Client: The target is a SpoVG family protein from Devosia.

Target sequence: MRVIQTHLMAPSGHRTGHTCLGFFDLELSSNVRLYKIALLRMRDGRFRSVAPYAGKNLAATFSPALAERITALALDAFGEHAHAA

Starting binder sequence: GLERLVGSDTDYFYVRVPKENADNFDAIAREIAEVLLEVFAEEEPDAVDEITVNRLSDARSASGDWVEFRLRVDYEYYSEEARRLLRRLRRR

Computed backbone of the complex, before any changes:
Amino acid sequence: MRVIQTHLMAPSGHRTGHTCLGFFDLELSSNVRLYKIALLRMRDGRFRSVAPYAGKNLAATFSPALAERITALALDAFGEHAHAA
Amino acid sequence: GLERLVGSDTDYFYVRVPKENADNFDAIAREIAEVLLEVFAEEEPDAVDEITVNRLSDARSASGDWVEFRLRVDYEYYSEEARRLLRRLRRR
């Protein structure tokens, strides 16, 4: 499981209380990919990965262990952008 | 009781796979389950007993040579009490 691409955003989320650092695509396995996962920095300094909505419903959900692993991979891939923002 | 030793959880994914692989969902499902089981085994070796992957939608064209599915992933795992017991037994 690895991050295959990132799309960095300028940090400007002060109005919502959360900062969107950008989006990333995840290779879950060699033939399976997830697209456009958002990396957020929360007000308390914690990071979250959020999948895009499909209409009014959440397109994907992540169990706690999976969410922690995905977020760790995203932080490594975002590098200093996650820490500077 | 026995139900105290087993818990469950559910995740939903949109995933993309190559068009050439889209006809064999069983192979895609096995590939996903293997990766997820390794993720949980690294975090807590005895946490997850079984992972089941089901397709919720037909394939939809995505970009290029990729198609998209919506999936449901069901996890079967031991409760926190059962995991503590299993960890105690493995330390021997």

Consultant: All structures and binding outcomes here are predictions from modeled complexes, not measurements.

Client: The first mutant has F13Y and Y14F, in the binder's first strand. Phe13 rests against the target's Leu34, Phe62 and Leu66, and Tyr14 against its Ala54 and Ala59. Does it outperform the starting design, our initial template?

Consultant: No, it is predicted to underperform, with no reliable placement on the target. A hydroxyl at position 13 may suit that greasy patch poorly, though losing Tyr14's could also matter.

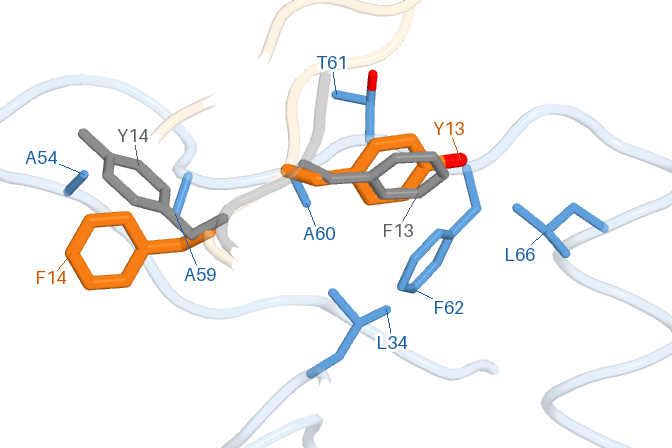
F13Y and Y14F near the target's Leu34, Ala59 and Phe62, with old side chains gray, new ones orange and target residues blue. Only one of the repeated predictions is pictured each time, with dashes for its possible hydrogen bonds; the description keeps to bonds found in a majority of the models.

Client: Next come P18D and E31S. Pro18 touches the target's Asn31, while Glu31, in the binder's first helix, hydrogen-bonds to the target's Ser29, Ser30 and Asn31. Is predicted affinity gained or lost?

Consultant: Neither; predicted affinity is about conserved, and the template stays. Asp18 only grazes Asn31, but Ser31 still bonds to Ser29, which may be enough.

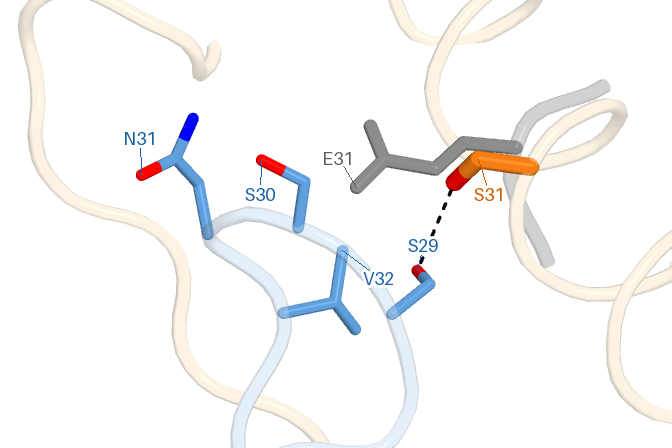
E31S beside the target's Ser29, Ser30 and Asn31.

Client: Take R16Y with I32Q. Arg16 pairs its backbone with the target's Arg33 and leans on Tyr35; the helix's Ile32 meets the target's Leu28 and Val32. Would predicted binding be weaker or stronger?

Consultant: Weaker, most likely, and the model finds no convincing complex. I suspect polar glutamine is unwelcome between two hydrophobic residues, but the changes aren't separated.

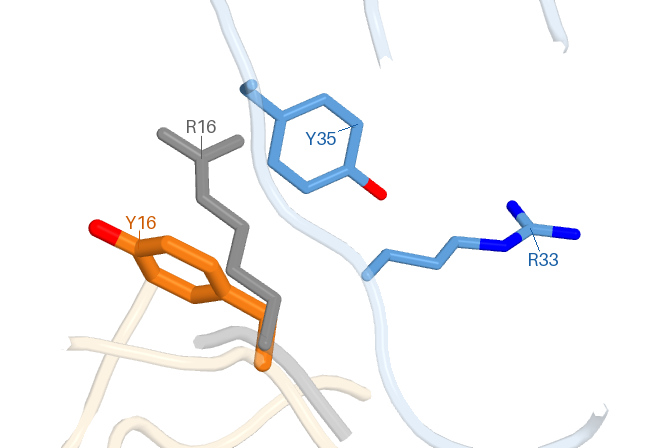
R16Y with the target's Arg33 and Tyr35.

Client: F13M, R16F and P18A alter the strand residues facing the target's Phe62, Tyr35 and Asn31, respectively. Does this mutant outperform the template?

Consultant: Yes, it is predicted to, and becomes the template. Met13 lies against the target's Ala60 and Phe62, Phe16 keeps both of arginine's contacts, and Ala18 only brushes Asn31. Removing a positive charge near the target's Arg33 may help, but no single change can take the credit.

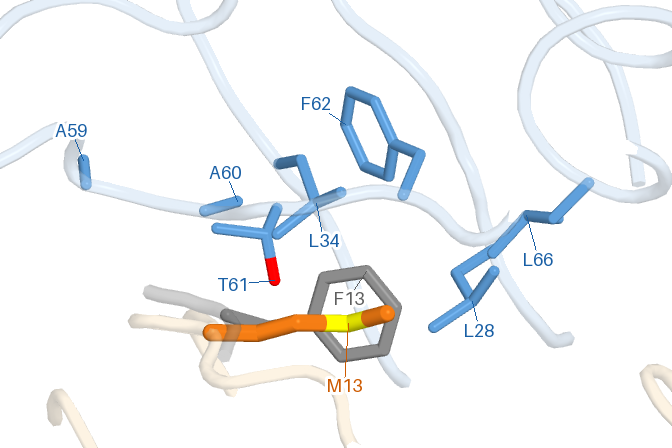
F13M among the target's Leu34, Ala60, Phe62 and Leu66.

Client: What about V17D, I28L and E42T? The strand's Val17 and the helix's Ile28 skim the target's Asn31 and Val32, and Glu42 hardly reaches its Arg69. Does computed affinity rise or fall?

Consultant: It falls sharply in the prediction, with no dependable binding position. Such light contacts explain little; perhaps aspartate, a poor strand former, unsettles the binder's edge.

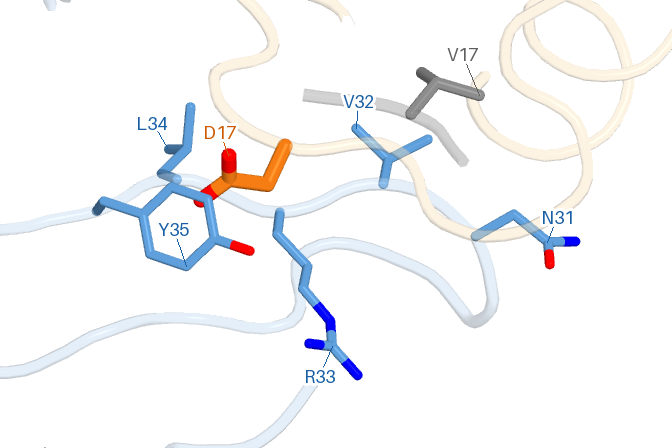
V17D, laid onto the earlier design's pose, near the target's Asn31 and Val32.

Client: Now V15K and I32W. The strand's Val15 sits against the target's Val32 and Leu34, and Ile32 against its Leu28 and Val32. Is binding expected to be weaker or stronger?

Consultant: Much weaker, most likely, and the modeled arrangement is uncertain. A charge and a bulky ring probably both fit this hydrophobic patch badly.

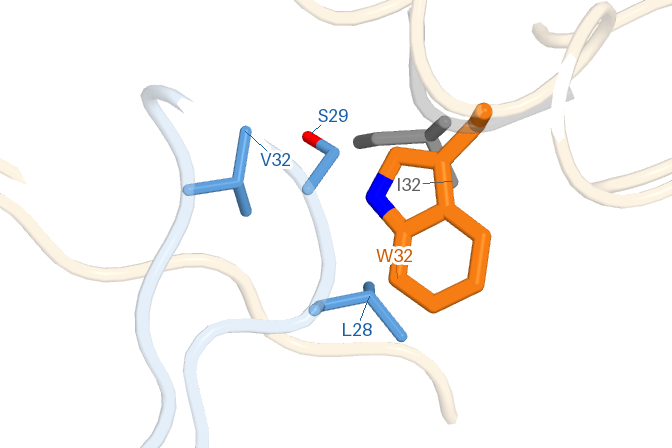
I32W, laid onto the earlier design's pose, by the target's Leu28, Ser29 and Val32.

Client: Another mutant has V15I and L36V. Val15 touches that same Val32 and Leu34, and the helix's Leu36 touches the target's Leu66. Does it beat the template?

Consultant: No, it is predicted to underperform. Ile15 keeps both partners, but Val36 scarcely reaches Leu66, so the shorter side chain is the likelier cause.

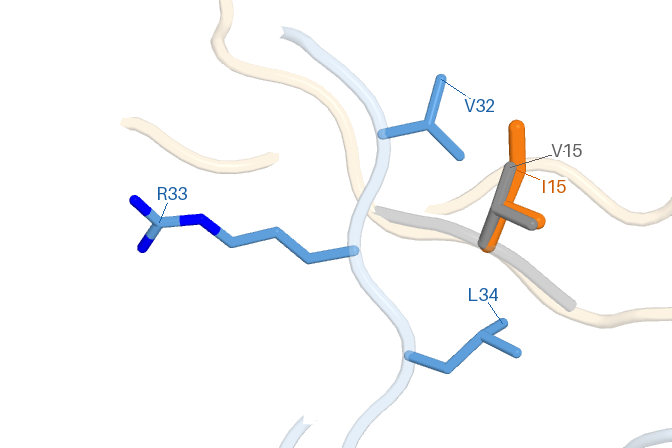
V15I against the target's Val32, Arg33 and Leu34.

Client: E31Q and L36Q replace the glutamate bonded to the target's Ser29 and Asn31 and the leucine on its Leu66. Is modeled affinity gained or lost?

Consultant: The prediction is a loss. Gln31 still bonds to both residues, though no longer to the target's backbone, and Gln36 only brushes Ser63 and Leu66. Both replacements of Leu36 loosen that contact, suggesting it matters.

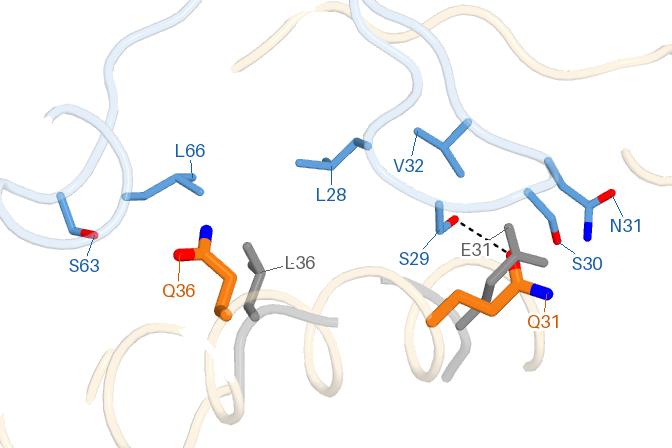
E31Q and L36Q with the target's Ser29, Asn31, Ser63 and Leu66.

Client: Consider N21I and F40H. Asn21, in a binder loop, hydrogen-bonds to the target's Asn31; the helix's Phe40 rests on its Ala65. Is this mutant predicted to bind more weakly or more strongly?

Consultant: More strongly, the prediction says, making it the new template. His40 keeps Ala65 and adds a hydrogen bond to the target's Ser63. Ile21 lies against Asn31, and the binder's Ala18 now pairs backbones with that residue. Either new bond could contribute.

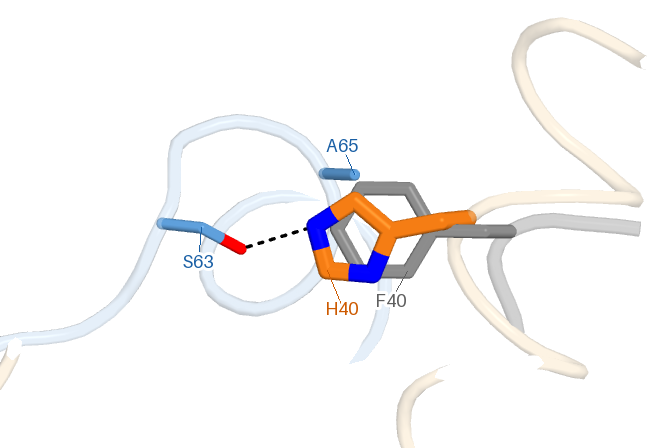
F40H beside the target's Ser63 and Ala65.

Client: Then L2M and Y12E. Leu2, in a loop, has no lasting target contact, and the strand's Tyr12 pairs backbones with the target's Thr61. Does this outperform the template?

Consultant: No, they are predicted to perform alike, so neither change is kept. Met2 stays clear and Glu12 preserves the pairing, which presumably depends little on the side chain.

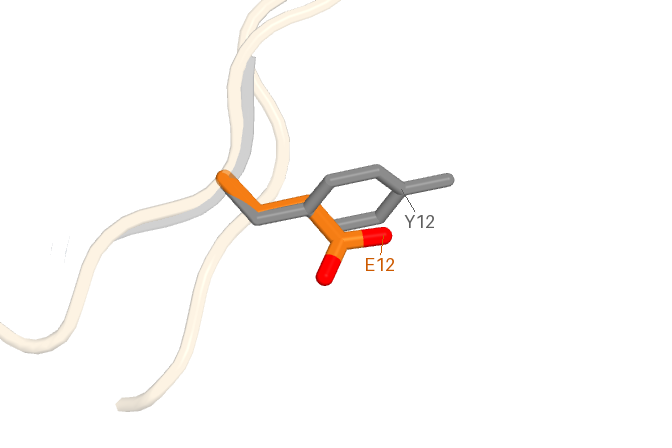
Y12E, with no target residue close enough to be drawn.

Client: How about L2E, M13F and V35T? Leu2 is free of the target, Met13 now touches its Ala60, and the helix's Val35 grazes its Leu28 and Ser29. Is affinity expected to be gained or lost?

Consultant: Predicted affinity drops steeply. Yet Phe13 reaches the target's Leu34, Ala60, Phe62 and Leu66, Thr35 meets Leu28, and Glu2 stays clear. The contacts don't explain this loss.

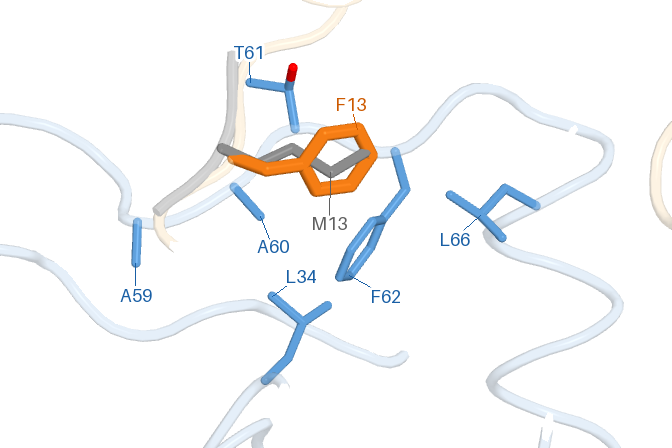
M13F among the target's Leu34, Ala60, Phe62 and Leu66.

Client: E31P and V35L change two helix residues, one bonded to the target's Ser29 and Asn31, the other skimming its Leu28 and Ser29. Is modeled binding weaker or stronger?

Consultant: Weaker, by the prediction. Leu35 settles against the target's Met1 and Leu28, but Pro31 makes none of glutamate's hydrogen bonds and may also distort the helix.

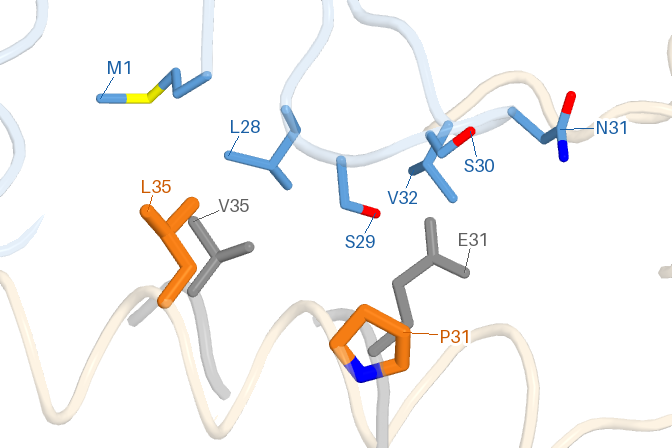
E31P and V35L with the target's Met1, Leu28, Ser29 and Asn31.

Client: Next are R4A and E31L. Arg4, in a loop, makes no consistent target contact, while Glu31 has its bonds to Ser29 and Asn31. Does this mutant do better?

Consultant: No, it is predicted to underperform badly. Ala4 stays clear, and Leu31 only brushes the target's Ser29. Leucine's side chain cannot hydrogen-bond, which probably costs the hold on this polar turn.

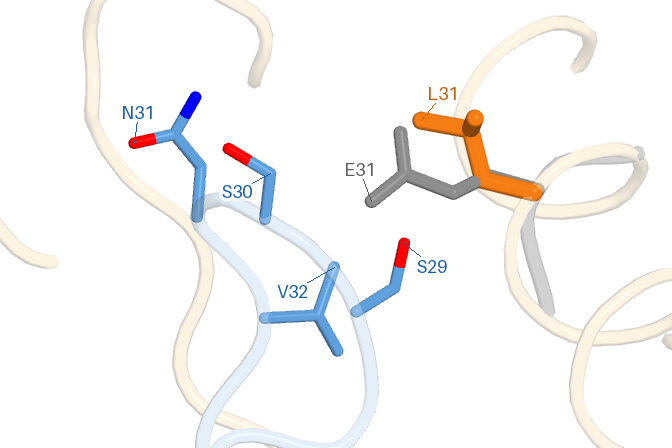
E31L beside the target's Ser29, Ser30 and Asn31.

Client: E31R replaces that same bonded glutamate, and V39S a helix valine touching the target's Ala65, Leu66 and Arg69. Does computed affinity rise or fall?

Consultant: A large fall is predicted, without a trustworthy complex. Arginine may be too long or unsuitably charged for the turn, and serine would offer less hydrophobic cover to the target's helix.

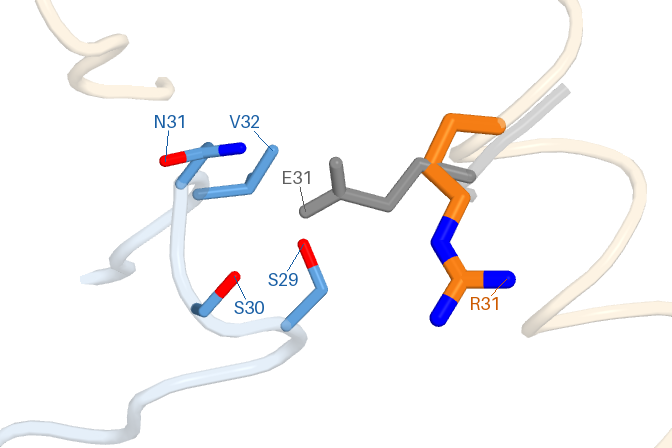
E31R near the target's Ser29, Ser30 and Asn31.

Client: Take E43F and Y75I. The helix's Glu43 touches the target's Ala65 and lies near its Glu68; Tyr75, in the binder's fourth strand, touches its Ser63. Would predicted binding be weaker or stronger?

Consultant: It is expected to be stronger, and this becomes the template. Phe43 covers Ala65 and Glu68, Ile75 eases away from Ser63, and the binder's Glu3 and Leu5 now meet the target's Pro64. Relieving repulsion between the glutamates plausibly helps, though Y75I may contribute too.

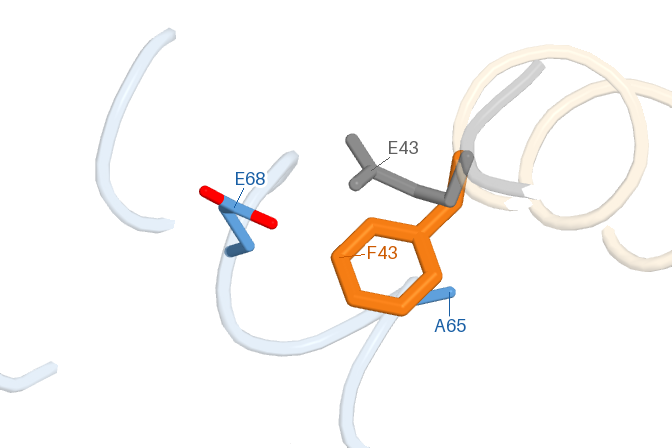
E43F against the target's Ala65 and Glu68.

Client: Now E31N, E42L and F43W. Glu31 bonds to the target's Ser29 and Asn31, Glu42 skims its Arg69, and Phe43 covers its Ala65 and Glu68. Does this outperform the template?

Consultant: No, it is predicted to fall far short. The new asparagine only grazes Ser29, and Leu42 has no lasting contact. Trp43 adds the target's Pro64, but the binder's Glu3 and Leu5 lose it. Missing hydrogen bonds and crowding are both possible causes.

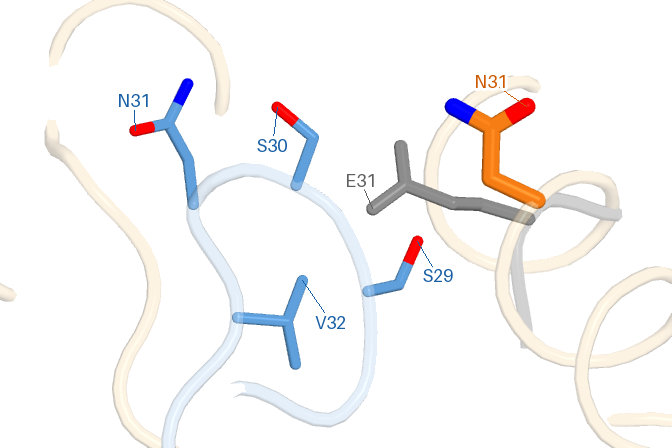
E31N beside the target's Ser29, Ser30 and Asn31.

Client: D9E and V15S both lie in the first strand. Asp9 brushes the target's Ser63 and Pro64, and Val15 sits on its Val32 and Leu34. Is modeled affinity gained or lost?

Consultant: Much is lost in the prediction, which gives no reliable placement. Serine is probably too small and polar for that patch.

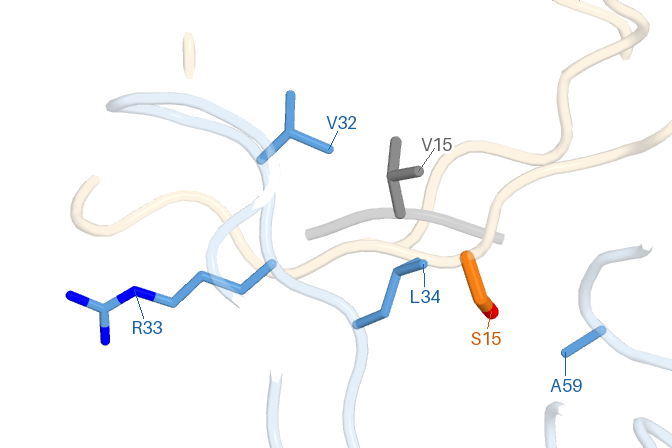
V15S near the target's Val32 and Leu34.

Client: W66F and Y77L are in the fourth strand, where Trp66 leans on the target's Arg33 and Tyr77 skims its Ser63 and Pro64. Is binding expected to be weaker or stronger?

Consultant: It is predicted to be much weaker. Phe66 still meets Arg33, but Leu77 has no lasting contact, and the binder's Glu3 and Leu5 leave Pro64. The larger rings may support the binder's shape, though the contacts only partly explain this.

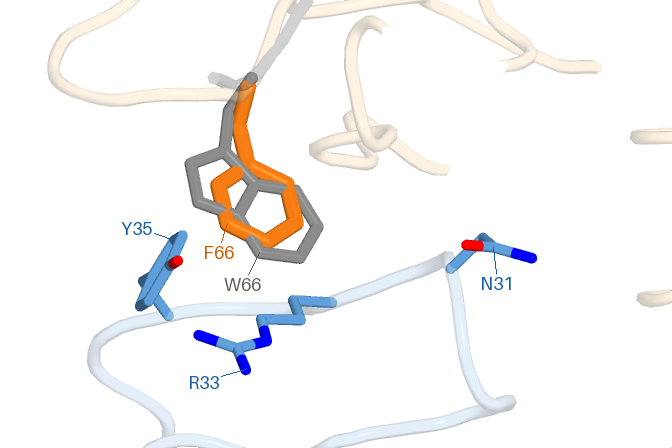
W66F with the target's Asn31, Arg33 and Tyr35.

Client: Which design is best overall?

Consultant: The template carrying F13M, R16F, P18A, N21I, F40H, E43F and Y75I. It is predicted to bind far better than the start, with a confidently modeled interface.

Final sequence: GLERLVGSDTDYMYVFVAKEIADNFDAIAREIAEVLLEVHAEFEPDAVDEITVNRLSDARSASGDWVEFRLRVDIEYYSEEARRLLRRLRRR

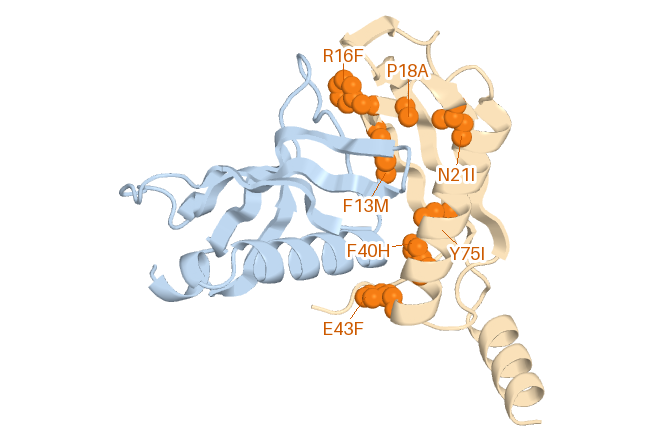
The final complex, with the target pale blue, the binder pale orange and side chains that differ from the start as orange spheres.

Client: What does this target want from a binder?

Consultant: The predictions favor a strand and a helix working together, with the caveat that every mutant combines changes. In the strand, binder positions 12, 14, 16 and 18 pair backbones with the target's Thr61, Ala59, Arg33 and Asn31, and Asp11 hydrogen-bonds around Thr61 to Ser63. Position 12 tolerates glutamate, while methionine at 13 and phenylalanine at 16 accompany a predicted gain.

Medium-sized hydrophobic side chains are favored at binder positions 15, 32, 36 and 39, covering the target's Leu28, Val32, Leu34, Ala65 and Leu66. Position 31 should hydrogen-bond to the target's Ser29, as glutamate does and serine can. Along the target's helix, the predictions favor histidine at 40 for Ser63 and phenylalanine at 43 in place of an acid beside Glu68.

They argue against polar, charged or oversized residues on the hydrophobic patches, shortening the binder's Leu36, giving up the hydrogen bond to Ser29, and shrinking the binder's Trp66 and Tyr77 together.